Engineer: The target is a prolyl 4-hydroxylase alpha subunit Fe(2+) 2OG dioxygenase domain-containing protein.

Target sequence: MKVIDDLIPYGYQKHIYDLVANQDMDFYFHRNVVDPRPLHYNAAKNSNVHAFVHVAFRNKITQSKFFPTLYPITFSIPEKTGVKFSMLDRMGVNFSVGQGESRMLHHLPHIDNSYKHYVAIYYVNDCCGDTFIFEQRNEFLNDQYSMPNTHWDSGNADPNFMFTEKQCQEEEDKIYERNEWTIKHRVTPKMGRLVIFDGAHYHASSDTTDDFRCVINMNLIP

Starting minibinder: MKLHFADEAEREYLLRHLEELAEENPNLGGVPIILLLRIKESGTVVPFVVDDALREFEEMQRRRRQ

Predicted starting complex, target first:
Amino acid sequence: MKVIDDLIPYGYQKHIYDLVANQDMDFYFHRNVVDPRPLHYNAAKNSNVHAFVHVAFRNKITQSKFFPTLYPITFSIPEKTGVKFSMLDRMGVNFSVGQGESRMLHHLPHIDNSYKHYVAIYYVNDCCGDTFIFEQRNEFLNDQYSMPNTHWDSGNADPNFMFTEKQCQEEEDKIYERNEWTIKHRVTPKMGRLVIFDGAHYHASSDTTDDFRCVINMNLIP
Amino acid sequence: MKLHFADEAEREYLLRHLEELAEENPNLGGVPIILLLRIKESGTVVPFVVDDALREFEEMQRRRRQ
């Protein structure tokens, strides 16, 4: 795990903040931003993690006119963190309204993908509401990066990919059944800060009691 | 900021939540009120697809049950 302050120049940090706060960026309301897998229904209180989401990039496709302005955030990552990646998988902007009090210490822990990846989180604004990174790992992340829709068509999907997907799901089911979450790191939001870590680690956001919490969440392929 | 909702139920849910939040927490500086006004003035109901990974997972689960 690496934490870097001032990932990008201050003028660019302010430009990103202005883009989110003051321009016509399209945000889509999600009542539950964490995957409500069946074994997690006991965490239904956590399943109401509200966010406004703007997807800038997904599945090798530009999803918004703002992606060219946001994409250069990734240019400093290898140099400043020493983490090398082959491609950007996903970039999304998550905006959460502040709460009057924190309902819980952290939201439901999760991983973003069932394939090997890095998670990189750029903090758009200063606020409370730490990102929690847990010691618990899913050890069955797929070595194969696969675009959505290549394996969902039928029972003719690649058997090795599907077997590893099953192992990943079974491991996650065990992790959630055990429900033991050991805090490895806490990262406080600060404008211009980046955290990058192995996507095998379970992690969670938390509520802010400040005005809002805005992050740019990125998945990177090793 | 342009705010979009999958259906009217989601829009009404958030409007209600923001009204309760503003009423119970005046220390939030009016952010809930500003968002309420923006939703009422320019918020839209437009169908959209939840994250592809979640959608793909749900379809895989549905196929397993059949």

Analyst: Every structure and change in binding here is a prediction, not a measurement.

Engineer: The first step makes binder mutations p.Leu21Ile, p.Leu35Phe and p.Glu56Pro. Leu21 meets target Gln99, Leu35 meets target Val97, and Glu56 has no regular partner. What happens?

Analyst: The variant is predicted to bind far more weakly, with no reliable placement. Proline may disrupt the third helix, though either leucine replacement could contribute.

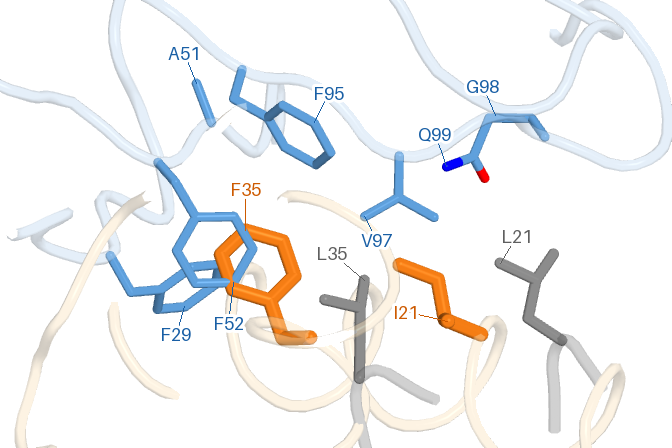
Mutations p.Leu21Ile and p.Leu35Phe on the earlier pose near target Gln99 and Val97, with old side chains gray, new ones orange and target residues blue. The close-ups each come from a single predicted structure, whose polar contacts are dashed; the discussion ignores those that don't recur across predictions.

Engineer: What about p.Leu3Gly, p.Asp51Val and p.Glu59Lys? Leu3 rests against target Phe52, Asp51 grazes target Arg58, and Glu59 makes no lasting contact.

Analyst: This scores far below the start, and its pose is uncertain. Glycine removes a hydrophobic side chain and may loosen the first strand, which pairs with the target.

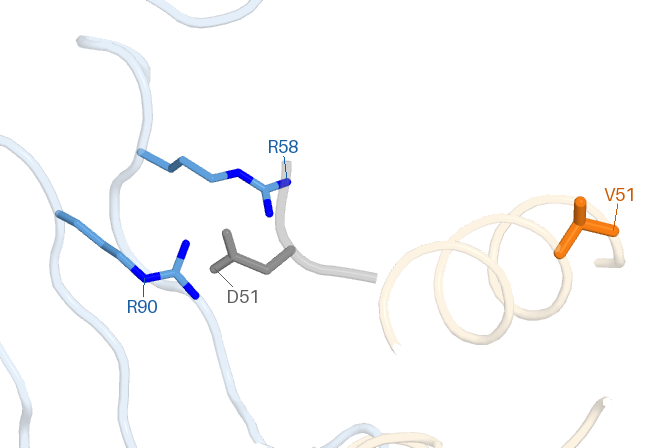
Mutation p.Asp51Val on the earlier pose, with target Arg58 and Arg90.

Engineer: Next come p.Phe5Leu, p.Asp51Gly and p.Phe57Leu. Phe5 lies against target Phe29, Asp51 brushes target Arg58, and Phe57 has no consistent partner.

Analyst: They are predicted to be strongly deleterious, leaving no dependable pose. Losing an aromatic pairing could matter, as could putting flexible glycine in a helix.

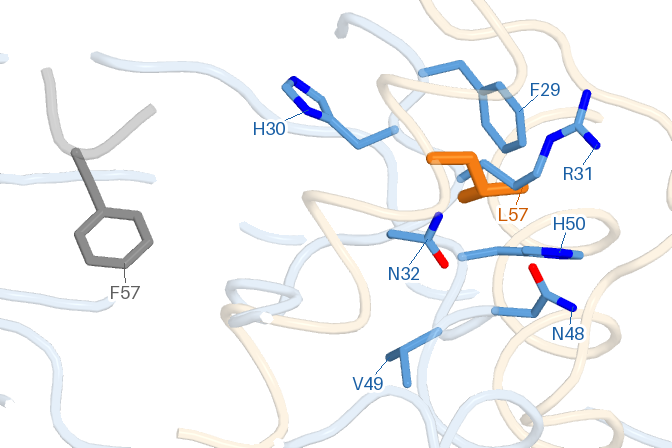
Mutation p.Phe57Leu on the earlier pose, with target residues including Phe29 and Arg31.

Engineer: And p.Glu10Ala, p.Leu28Glu and p.Val31Ser? Glu10 forms a salt bridge with target Arg31, while Leu28 and Val31 touch target Gly98 and Asp211, respectively.

Analyst: The design is predicted to bind much worse and cannot be placed reliably. Alanine cannot keep the salt bridge, and two hydrophobic contacts turn polar, so several causes are plausible.

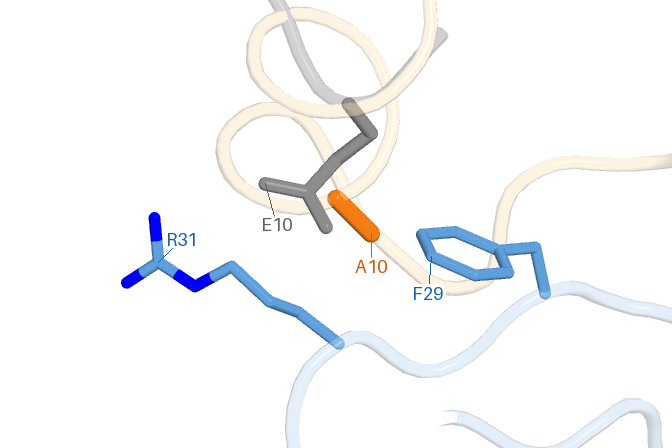
Mutation p.Glu10Ala beside target Phe29 and Arg31.

Engineer: Consider p.Met1Ile, p.Phe48His and p.Leu54Lys. Met1 pairs its backbone with target Gln23 and contacts target Phe27 and Phe95. Phe48 touches target Tyr28; Leu54 has no stable contact.

Analyst: This scores below the start, without a trustworthy pose. Branched isoleucine may fit the aromatic patch less well, and the other mutations may cost hydrophobic packing.

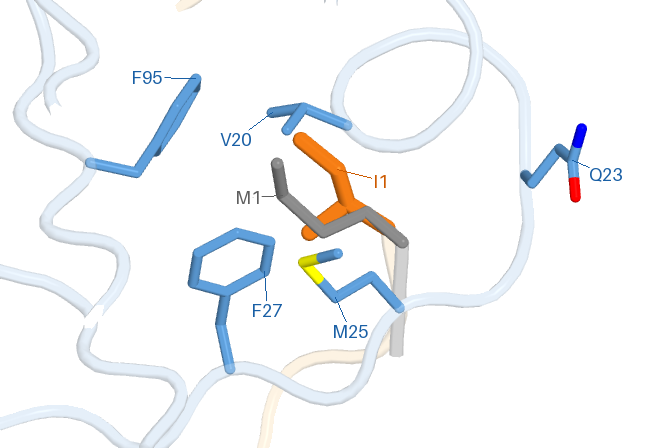
Mutation p.Met1Ile among target Gln23, Phe27 and Phe95.

Engineer: How about p.Met1Arg, p.Phe5Met and p.Leu35Phe? The original residues cover target Phe27 and Phe95, Phe29, and Val97, respectively.

Analyst: Binding is predicted to be far weaker, with the placement unresolved. Arginine brings charge to a hydrophobic patch. Phe35 appears in another poor variant, but has not been assessed alone.

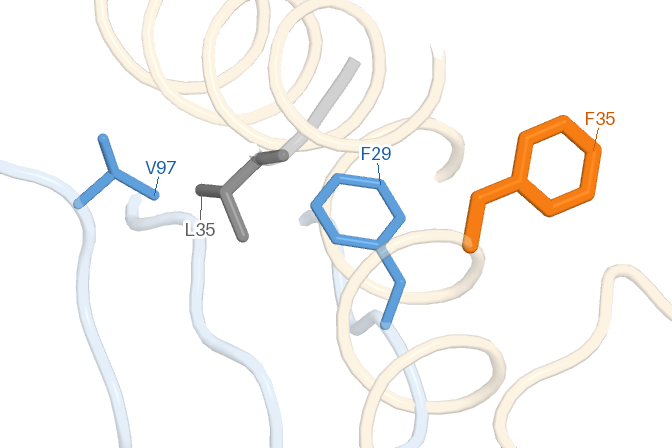
Mutation p.Leu35Phe on the earlier pose, with target Phe29 and Val97.

Engineer: Take p.Met1Ala, p.Asn25Ala and p.Phe48Tyr. Met1 reaches target Phe27 and Phe95, Asn25 meets target Gly100, and Phe48 meets target Tyr28.

Analyst: The combination is predicted to bind worse. In a shifted pose, Ala1 keeps its backbone bond and target Phe27 but loses Phe95, and Ala25 only skims target Gly100. Tyr48 adds a hydrogen bond to the target's Phe29 backbone, but the gains apparently do not repay the lost packing.

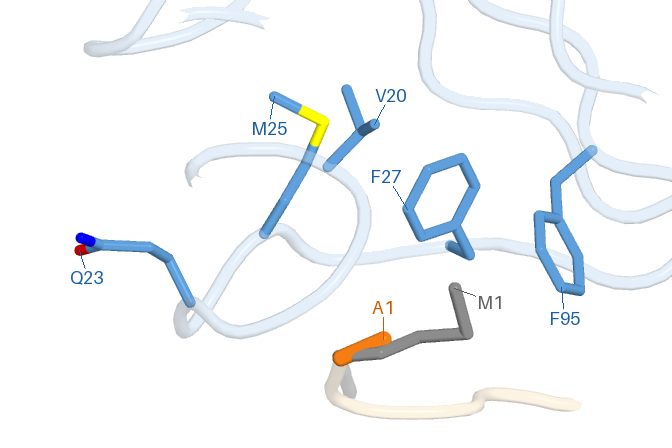
Mutation p.Met1Ala with target Gln23, Phe27 and Phe95.

Engineer: What of p.Lys2Leu, p.Tyr13Ala and p.Val31Tyr? Lys2 lies by target Asp24 and Asp26, its backbone paired with target Met25 and Phe27. Tyr13 contacts target Phe29, Arg31 and His50, hydrogen bonding to the last. Val31 meets target Asp211.

Analyst: They score far below the start, and no clear pose emerges. Leucine removes positive charge beside acidic residues, alanine drops a broad contact, and tyrosine may crowd position 31.

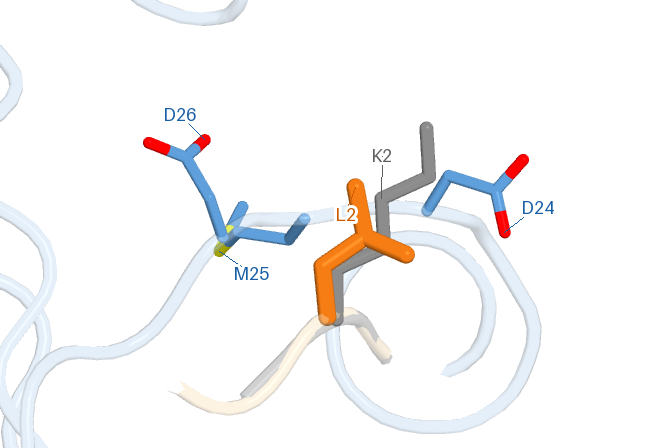
Mutation p.Lys2Leu beside target Asp24, Met25 and Asp26.

Engineer: Then p.Phe5His, p.Tyr13Val and p.Glu59Gln? Phe5 and Tyr13 share target Phe29, Tyr13 also reaches target Arg31 and His50, and Glu59 lacks a regular partner.

Analyst: These are predicted to be strongly deleterious, again without a credible pose. Histidine is more polar and valine much shorter, so both may cover target Phe29 poorly.

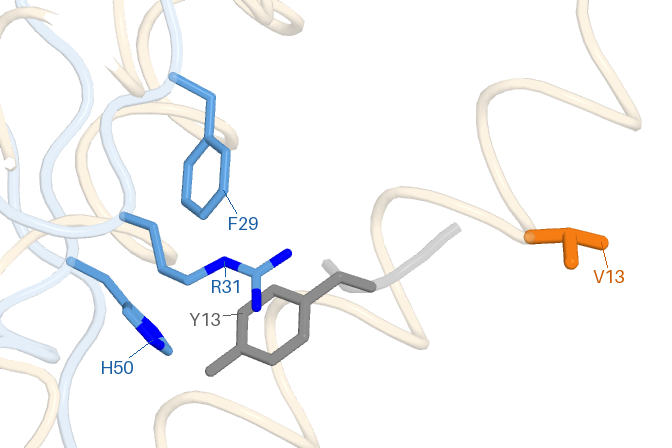
Mutation p.Tyr13Val on the earlier pose, with target Phe29, Arg31 and His50.

Engineer: Now p.Leu14Ile, p.Val46Leu and p.Glu56Asp. Only Leu14 has consistent contacts, with target Phe29 and Phe52.

Analyst: This step is predicted to be neutral, so the start remains the current lead. Ile14 keeps both contacts, suggesting that a similar hydrophobic residue fits. The pose shifts, bringing binder Phe5 to target Phe52 and binder Leu18 to target Val97, while binder Tyr13 loses its hydrogen bond.

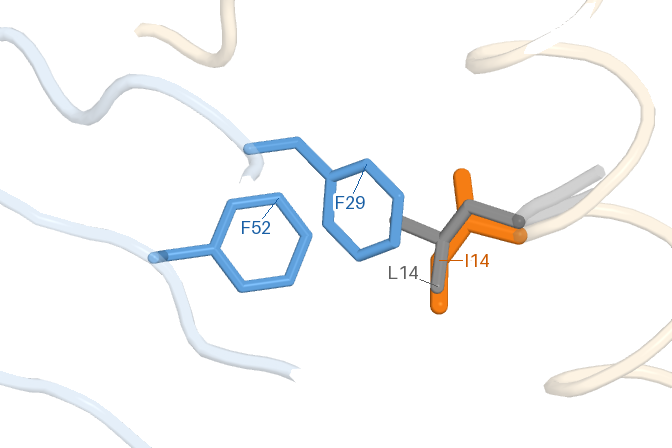
Mutation p.Leu14Ile against target Phe29 and Phe52.

Engineer: What about p.Arg38Glu, p.Val46Pro and p.Glu56Met? None of the original residues steadily touches the target.

Analyst: The variant is predicted to bind far more tightly and becomes the current lead, with all three mutations. The new side chains make no steady target contact either, but the pose shifts. Binder Met1 gains target Ala21, Phe5 gains target Phe52, and His17 hydrogen bonds to target His50, while Leu28 loses its packing against target Gly98. An effect through the binder's fold is plausible, but contacts do not identify which mutation helps.

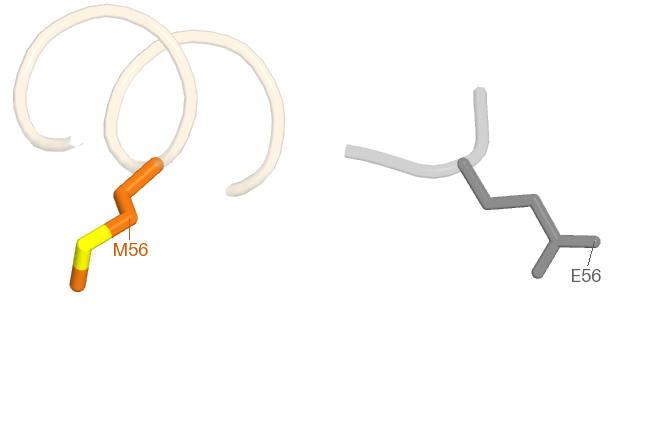
Mutation p.Glu56Met, with the old binder laid onto the new pose and no target residue close enough to draw.

Engineer: From that lead, consider p.Asn25Asp, p.Pro46Val and p.Arg64Ala. Asn25 now hydrogen bonds to the target's Glu101 backbone; the others have no regular partners.

Analyst: This scores above the current lead and replaces it, carrying all three forward. Asp25 only grazes target Gly100 and Glu101. Binder Leu3 gains target Phe27 and Leu35 gains target Val97, while Lys2 loses target Asp24. Better hydrophobic packing may explain the improvement, and restoring Val46 suggests that proline is dispensable.

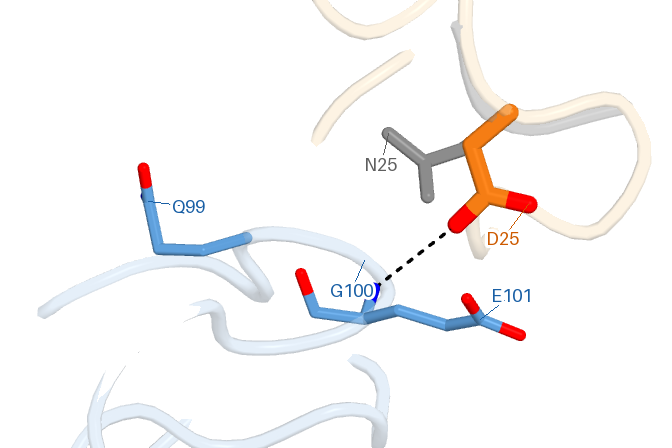
Mutation p.Asn25Asp beside target Gln99, Gly100 and Glu101.

Engineer: And p.Gly30Arg, p.Pro32Tyr and p.Phe48His? Gly30's backbone hydrogen bonds to target Asp211, Pro32 contacts target Val97 and Asp211, and Phe48 now skims target Ala21 and Phe95.

Analyst: They are predicted to bind much worse, with no settled placement. Bulky replacements for glycine and proline may distort the second helix where it closely approaches the target.

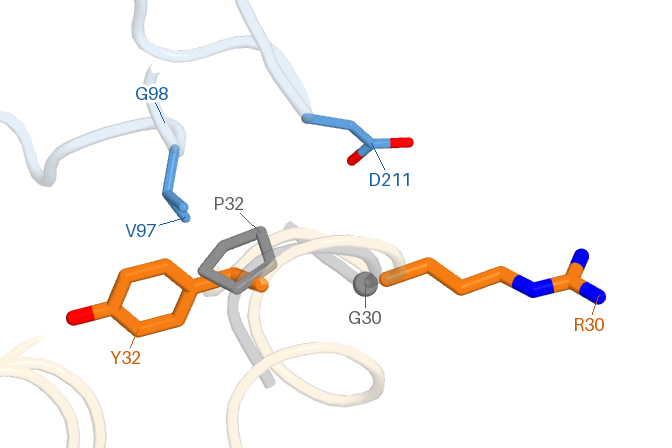
Mutations p.Pro32Tyr and p.Gly30Arg near target Val97, Gly98 and Asp211.

Engineer: How do p.Arg11Lys, p.Leu14Met and p.Val49Ser fare? Arg11 has no lasting contact, Leu14 touches target Phe29, His50 and Phe52, and Val49 meets target Asn22.

Analyst: They score level with the current lead and are not kept. Met14 preserves leucine's contacts, Ser49 hydrogen bonds to target Asn22, and binder Leu35 gains target Phe52. Position 49 seems to accept either packing or a polar interaction.

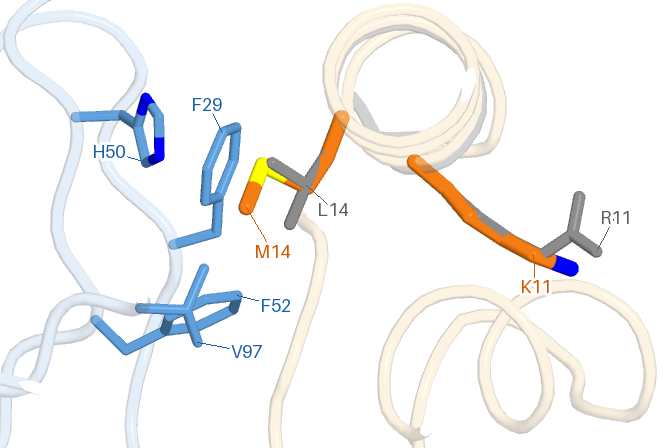
Mutations p.Leu14Met and p.Arg11Lys, with target Phe29, His50, Phe52 and Val97.

Engineer: Next are p.Asp25Glu, p.Leu28Val and p.Leu35Ala. Asp25 and Leu28 lightly brush the target loop around Gly100, and Leu35 rests against target Val97.

Analyst: Predicted binding is far weaker, and the pose is unreliable. Alanine may be too short to reach target Val97, though the loop mutations could also contribute.

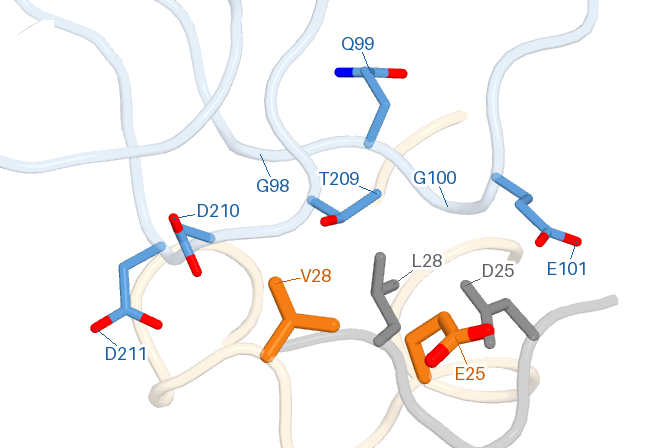
Mutations p.Leu28Val and p.Asp25Glu near target Gly98, Gly100 and Glu101.

Engineer: What about p.Leu14Ala, p.Leu18Met and p.Val31Ile? Leu14 contacts target Phe29, His50 and Phe52, and Leu18 grazes target Val97. Val31 meets target Val97, Asp211 and Phe212, with a backbone hydrogen bond to Asp211.

Analyst: This scores far below the current lead. The pose shifts, and Ala14 retains only target Phe29. Met18 presses against target Val97 and Ile31 keeps its packing, but binder positions 30 and 31 lose their backbone bonds to target Asp211. Those losses, with the reduced bulk at position 14, probably outweigh the gains.

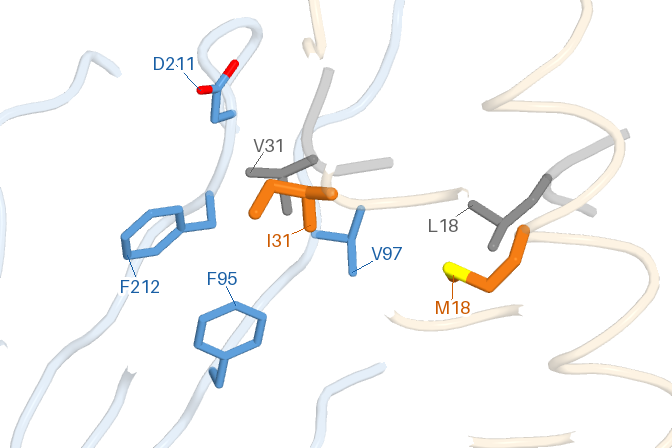
Mutations p.Val31Ile and p.Leu18Met with target Phe95, Val97, Asp211 and Phe212.

Engineer: Consider p.Phe5Met, p.Glu10Tyr and p.Val50Ala. Phe5 touches target Phe29 and Phe52, and Glu10 pairs with target Arg31. Val50 sits against target Ala21, Phe95 and Phe212, its backbone hydrogen bonding to target Ala21 and Asn22.

Analyst: These are predicted to be strongly deleterious, with no convincing pose. The salt bridge cannot survive, and two hydrophobic contacts probably diminish.

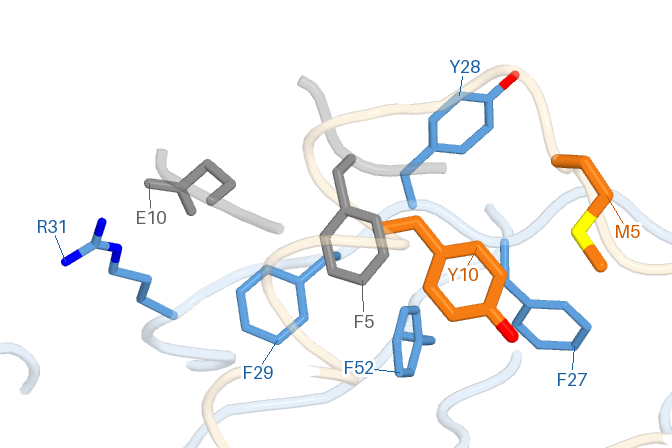
Mutations p.Glu10Tyr and p.Phe5Met on the earlier pose, with target Phe29, Arg31 and Phe52.

Engineer: Which design is best overall?

Analyst: The one carrying p.Asn25Asp, p.Arg38Glu, p.Glu56Met and p.Arg64Ala. It is predicted to bind far better than the start, with a confidently modelled interface.

Final sequence: MKLHFADEAEREYLLRHLEELAEEDPNLGGVPIILLLEIKESGTVVPFVVDDALRMFEEMQRRARQ

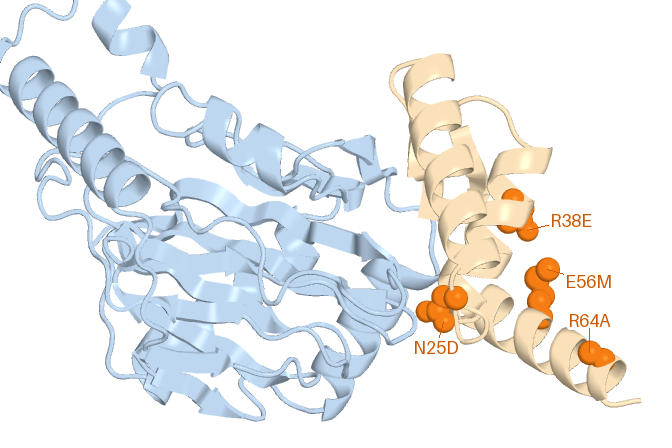
The final complex, with the target pale blue, the binder pale orange and side chains differing from the start as orange spheres.

Engineer: What does this target want from a binder?

Analyst: The predictions favor an opening strand whose backbone pairs with target Gln23, Met25, Phe27 and Phe29. Hydrophobic binder residues Met1, Leu3, Phe5 and Leu14 cover the patch formed by target Phe27, Phe29, Phe52 and Phe95, with isoleucine or methionine tolerated at position 14. Aromatic Tyr13 and acidic Glu10 engage target Arg31.

Compact binder residues Gly30, Val31 and Pro32 fit beside target Asp211, and Leu35 covers target Val97. Binder Val50 meets target Phe95 and Phe212, while polar Asp51 hydrogen bonds to target Tyr17 and Asn22.

The predictions disfavor shrinking the hydrophobic anchors or adding charge among them, removing the salt bridge, and crowding positions 30 to 32. They also favor exploring positions outside the interface. Because mutations come in groups, each single-position preference remains an inference.